Client: What is the target, and where does the binder sit?

Consultant: It is a KTSC domain-containing protein from an unclassified Leifsonia, possibly just one domain of it. The binder, a nanobody, sits against a stretch of loops and a neighboring helical surface.

Client: The target sequence is: MNHEQYVQKMSEIGYSREDAEDLIWLSKDSSDLVLRTFNFVPTAEGLYEIWISGDRDDFFRVSGPNGEEFLGTLSDAYEYVFERKRKWREKQARAQQQPE

The starting nanobody is: QVKLEESGGGLVQAGGSLRLSCAASGRTDDIDIMGWFRQTPGKERELVAAIWLETGTTHYADSVKGRFTISRDNAKSTVYLQMNSLKPEDTAVYYCAAYNLDGFREYWGPGTQVTVSS

Consultant: Numbering runs sequentially along each chain, not by an antibody scheme. All structures and outcomes here are computed, not measured by experiment.

Client: In the first trial, how do Ile33Val, Gly103Pro, Phe104Trp and Glu106Leu together affect the binder?

Consultant: It probably outperforms the start, and becomes the parent sequence, the best so far. In CDR3, Phe104 reached only the target's Arg36, while the larger Trp also covers Thr37, Phe38 and Ile52. Pro103 rests on the target's Trp88, which Gly only grazed. Leu106 gives up a salt bridge to the target's Arg56 but removes a negative charge near Asp55 and Asp58. In CDR1, Val33 keeps the contact with the target's Phe60. No single replacement can take the credit.

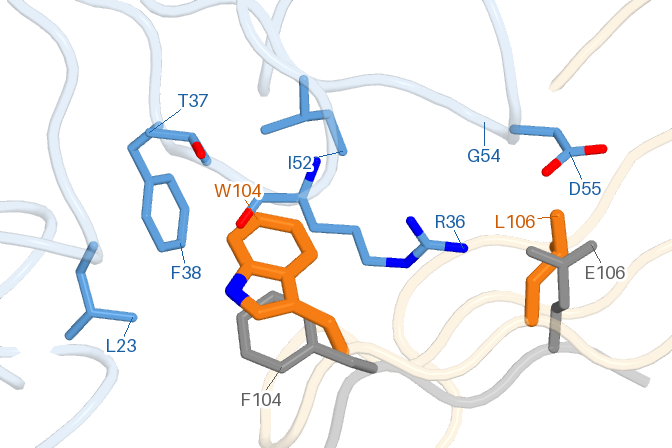
Phe104Trp and Glu106Leu near the target's Arg36, Phe38 and Asp55, with old side chains gray, new ones orange and target residues blue. Here and below, any dashes link polar atoms that lie close in one sampled model; the description keeps to bonds found in a majority of the models.

Client: Do Thr57Asn and Tyr99Met weaken or strengthen binding?

Consultant: They weaken predicted binding sharply. In CDR2, Thr57 hydrogen-bonds to the target's Ser63 and Gly67 backbone, whereas Asn merely touches Gly67. In CDR3, Tyr99 lies against the target's Ser53 and Gly54, but Met contacts Phe60 instead. Either loss could matter.

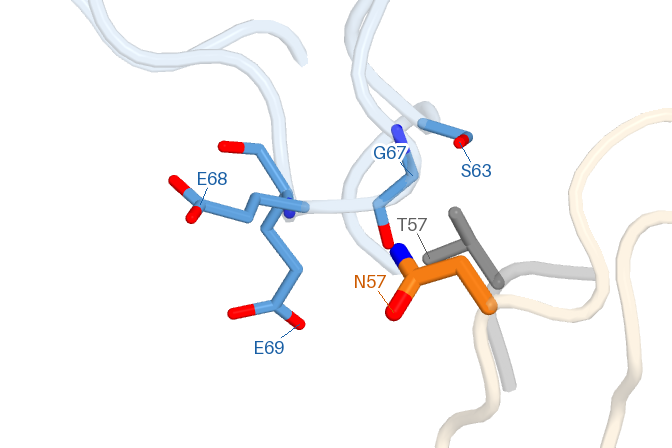
Thr57Asn beside the target's Ser63 and Gly67.

Client: Are Thr57Ile, Tyr99Gly, Leu101Tyr and Leu106Ser likely to be harmful?

Consultant: Yes, likely very harmful. No reliable bound arrangement emerges, so only the old contacts are known. In CDR3, Leu101 nestles among the target's Phe38, Ile52 and Arg84, where Tyr may be too bulky. Gly99 also discards a whole ring, and Ile57 cannot make threonine's side-chain hydrogen bonds.

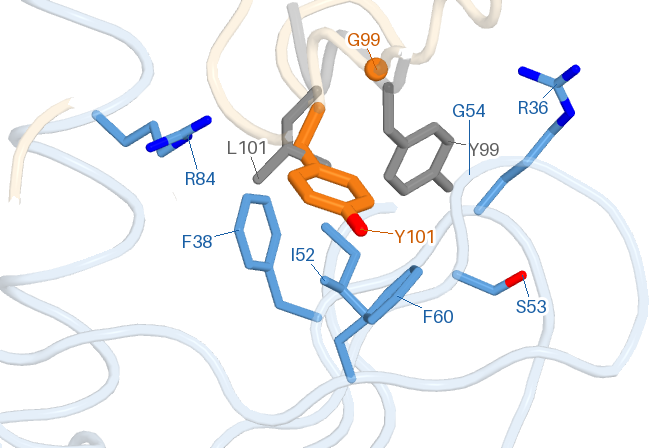
Leu101Tyr and Tyr99Gly near the target's Phe38, Ile52 and Gly54.

Client: Is the binder improved by Asp30Glu and Trp104Ser?

Consultant: It appears not; predicted binding worsens greatly, with no dependable placement. Glu keeps the charge that CDR1's Asp30 pairs with the target's Lys91. Ser, however, is far too small to cover the surface under Trp104, making it the likelier cause.

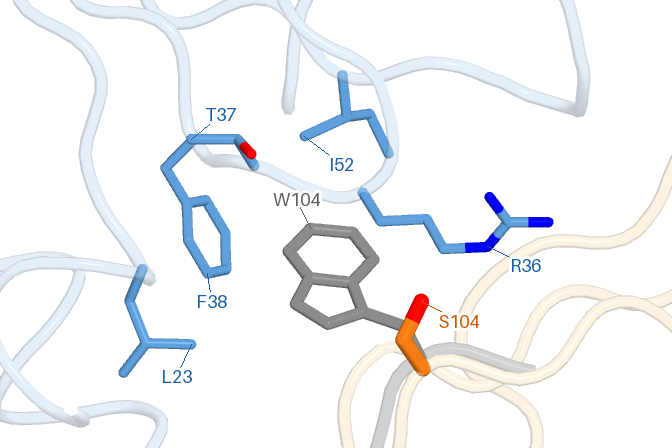
Trp104Ser, laid onto the parent's pose, near the target's Arg36, Phe38 and Ile52.

Client: Would you expect Thr55Asp, Thr57Val, Asp102Gly and Trp104Phe to help it engage the target?

Consultant: No, they should hinder engagement badly, and the complex cannot be modelled with confidence. Both CDR2 threonines hydrogen-bond to the target's Ser63 in the parent sequence, and CDR3's Asp102 forms salt bridges with the target's Arg84 and Lys85. Those hydroxyls and that charge go while the ring at 104 shrinks, so the blame cannot be divided.

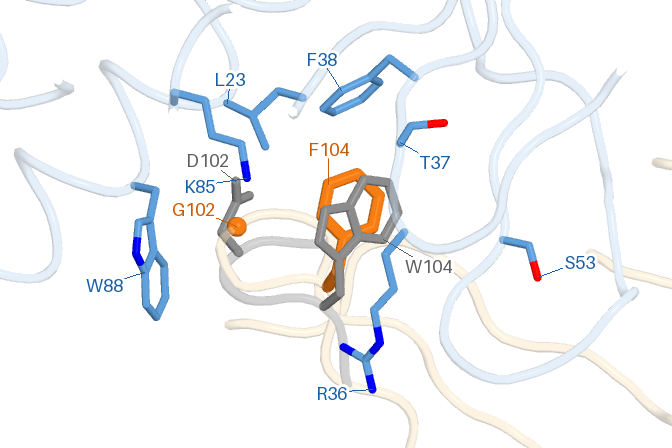
Trp104Phe and Asp102Gly near the target's Arg36, Lys85 and Trp88.

Client: How do Thr57Leu and Asn100Leu compare with the parent sequence?

Consultant: This variant probably outperforms it, and both replacements carry forward. Leu57 gives up threonine's hydrogen bonds but stretches along the target's loop, touching Glu68 and Glu69 as well as Ser63 and Gly67. Broader packing may outweigh the lost bonds. CDR3's position 100 has no stable contact either way, though an indirect effect is possible.

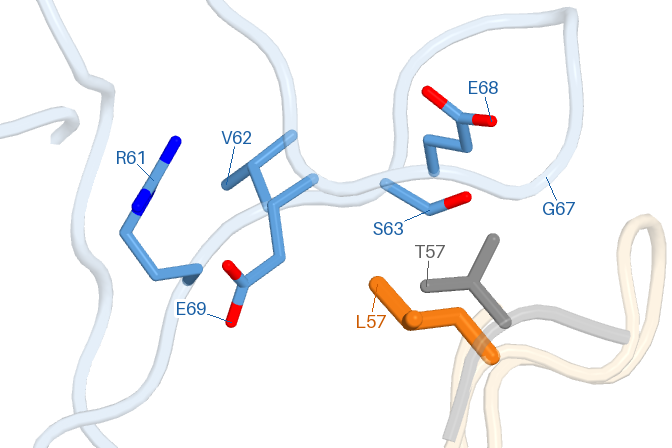
Thr57Leu beside the target's Ser63, Gly67, Glu68 and Glu69.

Client: Do Tyr99Arg and Leu106Arg weaken or strengthen binding?

Consultant: They are predicted to weaken it severely, leaving no trustworthy pose. Tyr99 sits against the target's Ser53, Gly54 and Phe60, while Leu106 only brushes Gly54 and Asp55. Arginines might seem to suit that aspartate, but they replace a packed ring and may be repelled by the target's Arg56.

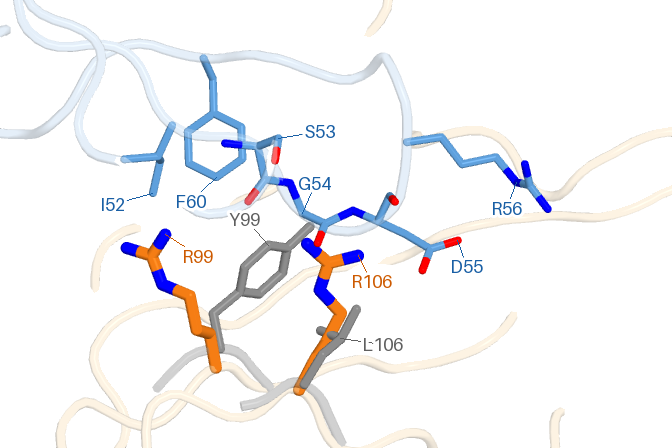
Tyr99Arg and Leu106Arg, laid onto the parent's pose, near the target's Asp55, Arg56 and Phe60.

Client: Are Asp29Glu and Leu101Ile likely to be harmful?

Consultant: Yes, likely harmful. In CDR1, Asp29 makes a backbone hydrogen bond to the target's Lys91, which Glu hardly reaches. Ile101 retains leucine's packing partners but loses its backbone hydrogen bond to the target's Lys85. These conservative changes may shift the loops slightly.

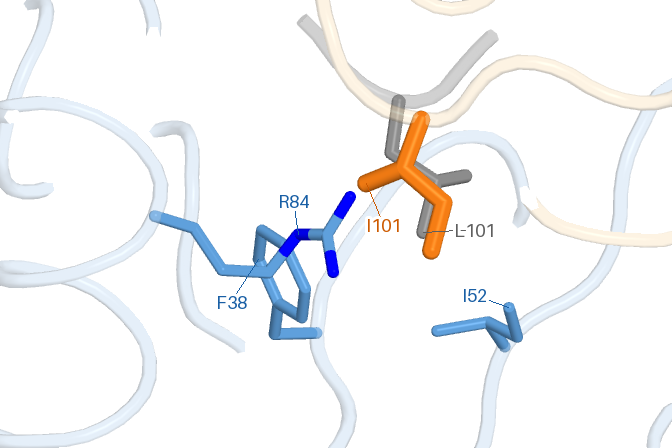
Leu101Ile among the target's Phe38, Ile52 and Arg84.

Client: Is the binder improved by Leu57Val and Trp104Leu?

Consultant: It appears not; the prediction is much worse and gives no convincing docked structure. Both side chains shrink. Val probably cannot span the target's loop out to Glu69, and Leu lacks tryptophan's broad face and the ring NH that can bond to the target's Arg36 backbone.

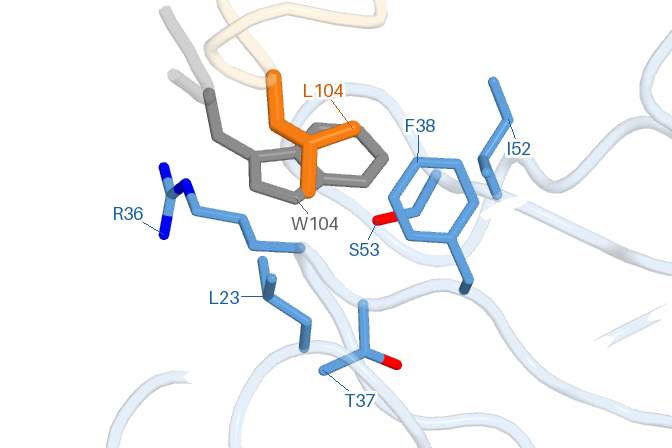
Trp104Leu near the target's Arg36, Thr37, Phe38 and Ile52.

Client: Would you expect Arg27Lys and Arg105Glu to help engagement?

Consultant: Yes, they should help, and both join the parent sequence. In CDR1, Arg27 grazed the target's Gln92, and Lys has no lasting contact. In CDR3, Arg105 had no regular partner, and Glu just brushes the target's Arg36. Reversing the charge near that arginine may be favorable, but such faint contacts do not really explain the gain.

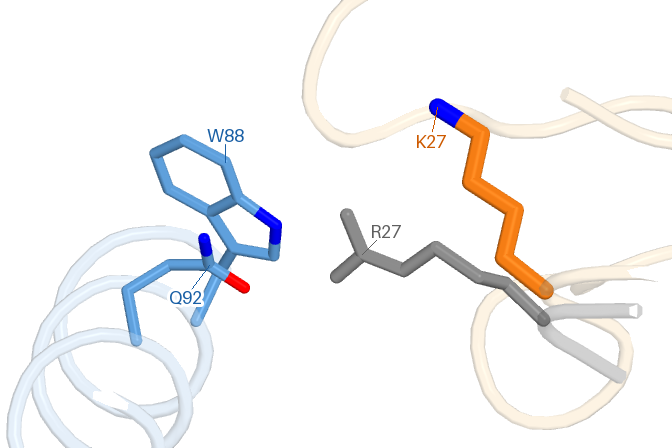
Arg27Lys near the target's Trp88 and Gln92.

Client: How do Leu57Ser and Asp102Trp affect the binder?

Consultant: It probably underperforms the parent sequence by a wide margin, and its position on the target becomes uncertain. Ser offers little of leucine's packing surface. Trp cannot reproduce aspartate's salt bridges to the target's Arg84 and Lys85, and may crowd that helical surface.

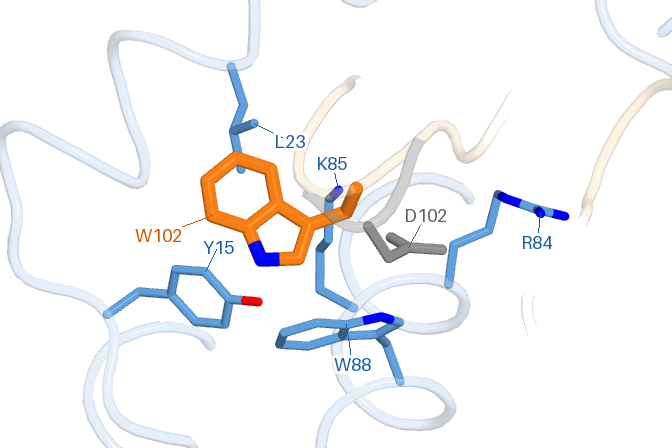
Asp102Trp near the target's Arg84, Lys85 and Trp88.

Client: Do His59Lys, Leu101Thr, Asp102Ser and Pro103Leu weaken or strengthen binding?

Consultant: They weaken it greatly in the prediction. CDR2's His59 rests on the target's Phe60, and Lys does not. Thr101 gains a hydrogen bond to the target's Arg84 but leaves Phe38, and Ser102 loses the salt bridges. Leu103 still meets the target's Trp88, as Pro did. New polar contacts seem a poor exchange for the lost packing and charge.

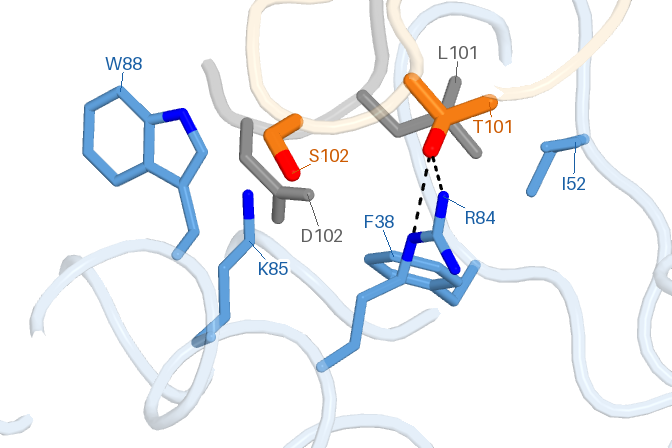
Asp102Ser and Leu101Thr near the target's Phe38, Arg84 and Lys85.

Client: Are Val33Ile and Trp104Leu likely to be harmful?

Consultant: Yes, likely very harmful. Ile33, the starting residue, touches the target's Phe60 just as Val does. Leu104 keeps only packing against the target's Arg36, losing the hydrogen bonds there and the contacts with Thr37, Phe38 and Ile52. That points to the missing tryptophan, without isolating it.

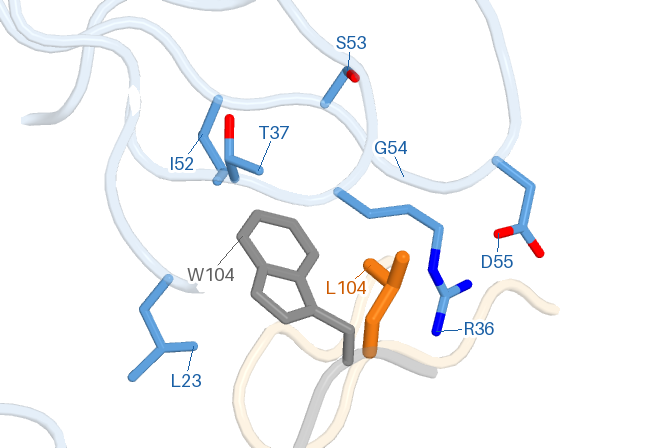
Trp104Leu beside the target's Arg36, Thr37 and Ile52.

Client: Is the binder improved by Asp30Tyr and Asp102Glu?

Consultant: It appears not; predicted binding worsens. Tyr30 gains packing on the target's Trp88, Lys91 and Gln92 but forfeits the Lys91 salt bridge. The longer Glu102 still pairs with the target's Lys85 and reaches Tyr15, yet loses Arg84, and the binder's Pro103 leaves Trp88. Well-placed charges seem worth more here than extra contact.

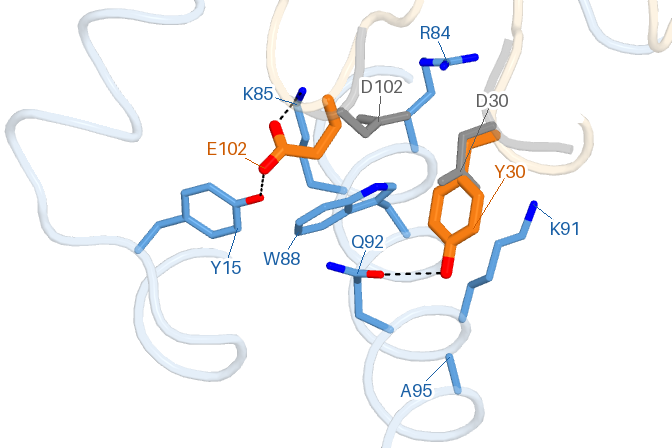
Asp102Glu and Asp30Tyr near the target's Arg84, Lys85, Trp88 and Lys91.

Client: Would you expect Leu57Ile and Tyr99Trp to help engagement?

Consultant: No, they should hinder it considerably. Ile57 touches the same target residues as Leu, and Trp99 keeps tyrosine's contacts while adding hydrogen bonds to the target's Ser53 and Gly54 backbone. These local contacts do not explain the drop. The binder's Asp29 loses its bond to the target's Lys91, however, hinting at a shifted fit.

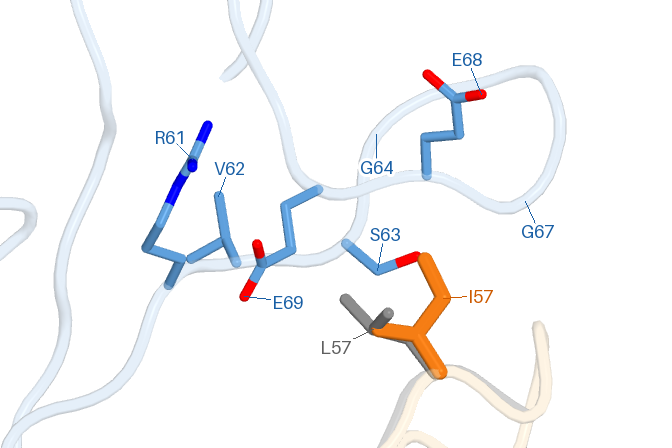
Leu57Ile beside the target's Ser63, Gly67, Glu68 and Glu69.

Client: How do Asp102Tyr and Leu106His compare with the parent sequence?

Consultant: This variant probably falls far below it. Tyr102 lies against the target's Tyr15, Lys85 and Trp88 but has no charge for aspartate's salt bridges, a plausible cause. His106 touches the target's Asp55 as Leu did. The binder's Leu47 and Tyr99 also lose the target's Phe60.

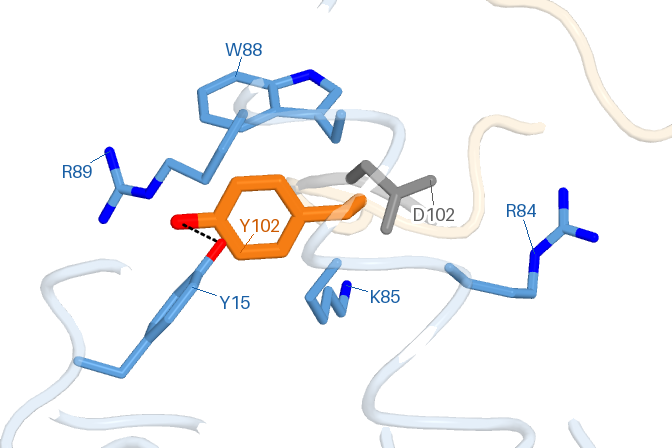
Asp102Tyr near the target's Tyr15, Arg84, Lys85 and Trp88.

Client: Which design is best overall?

Consultant: The one carrying Arg27Lys, Ile33Val, Thr57Leu, Asn100Leu, Gly103Pro, Phe104Trp, Arg105Glu and Glu106Leu. It is predicted to bind far better than the start, with a confidently modelled interface.

Its sequence is: QVKLEESGGGLVQAGGSLRLSCAASGKTDDIDVMGWFRQTPGKERELVAAIWLETGLTHYADSVKGRFTISRDNAKSTVYLQMNSLKPEDTAVYYCAAYLLDPWELYWGPGTQVTVSS

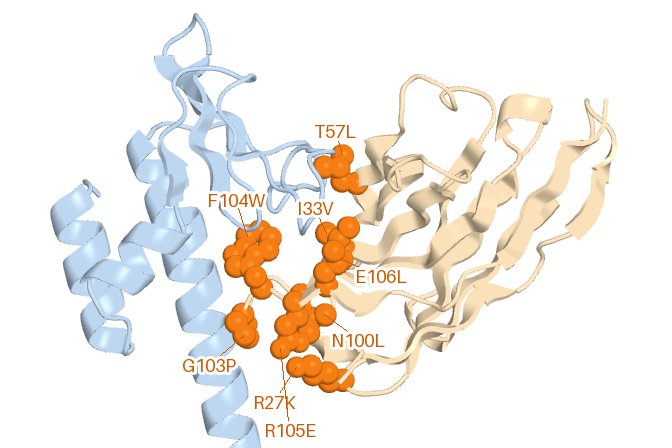
The whole final complex, with the target pale blue, the binder pale orange and side chains that differ from the start as orange spheres.

Client: What does this target want from a binder?

Consultant: The predictions favor a CDR3 that combines packing with precisely placed charge. That means a broad, hydrogen-bonding Trp104 over the target's Arg36, Thr37, Phe38 and Ile52, Leu101 against Phe38 and Ile52, and a short, acidic Asp102 between Arg84 and Lys85. Pro103 suits the target's Trp88, and Tyr99 its Gly54 and Phe60.

Outside CDR3, they favor the binder's Asp30 and Asp32 opposite the target's Lys91 and Arg84, Leu57 along the loop from Ser63 to Glu69, and Val33, Trp52 and His59 around the target's Phe60.

They disfavor shrinking Trp104, neutralizing or lengthening Asp102, and replacing Tyr99 or Leu101, even with similar side chains. Because every trial combines replacements, these preferences for individual positions remain inferences.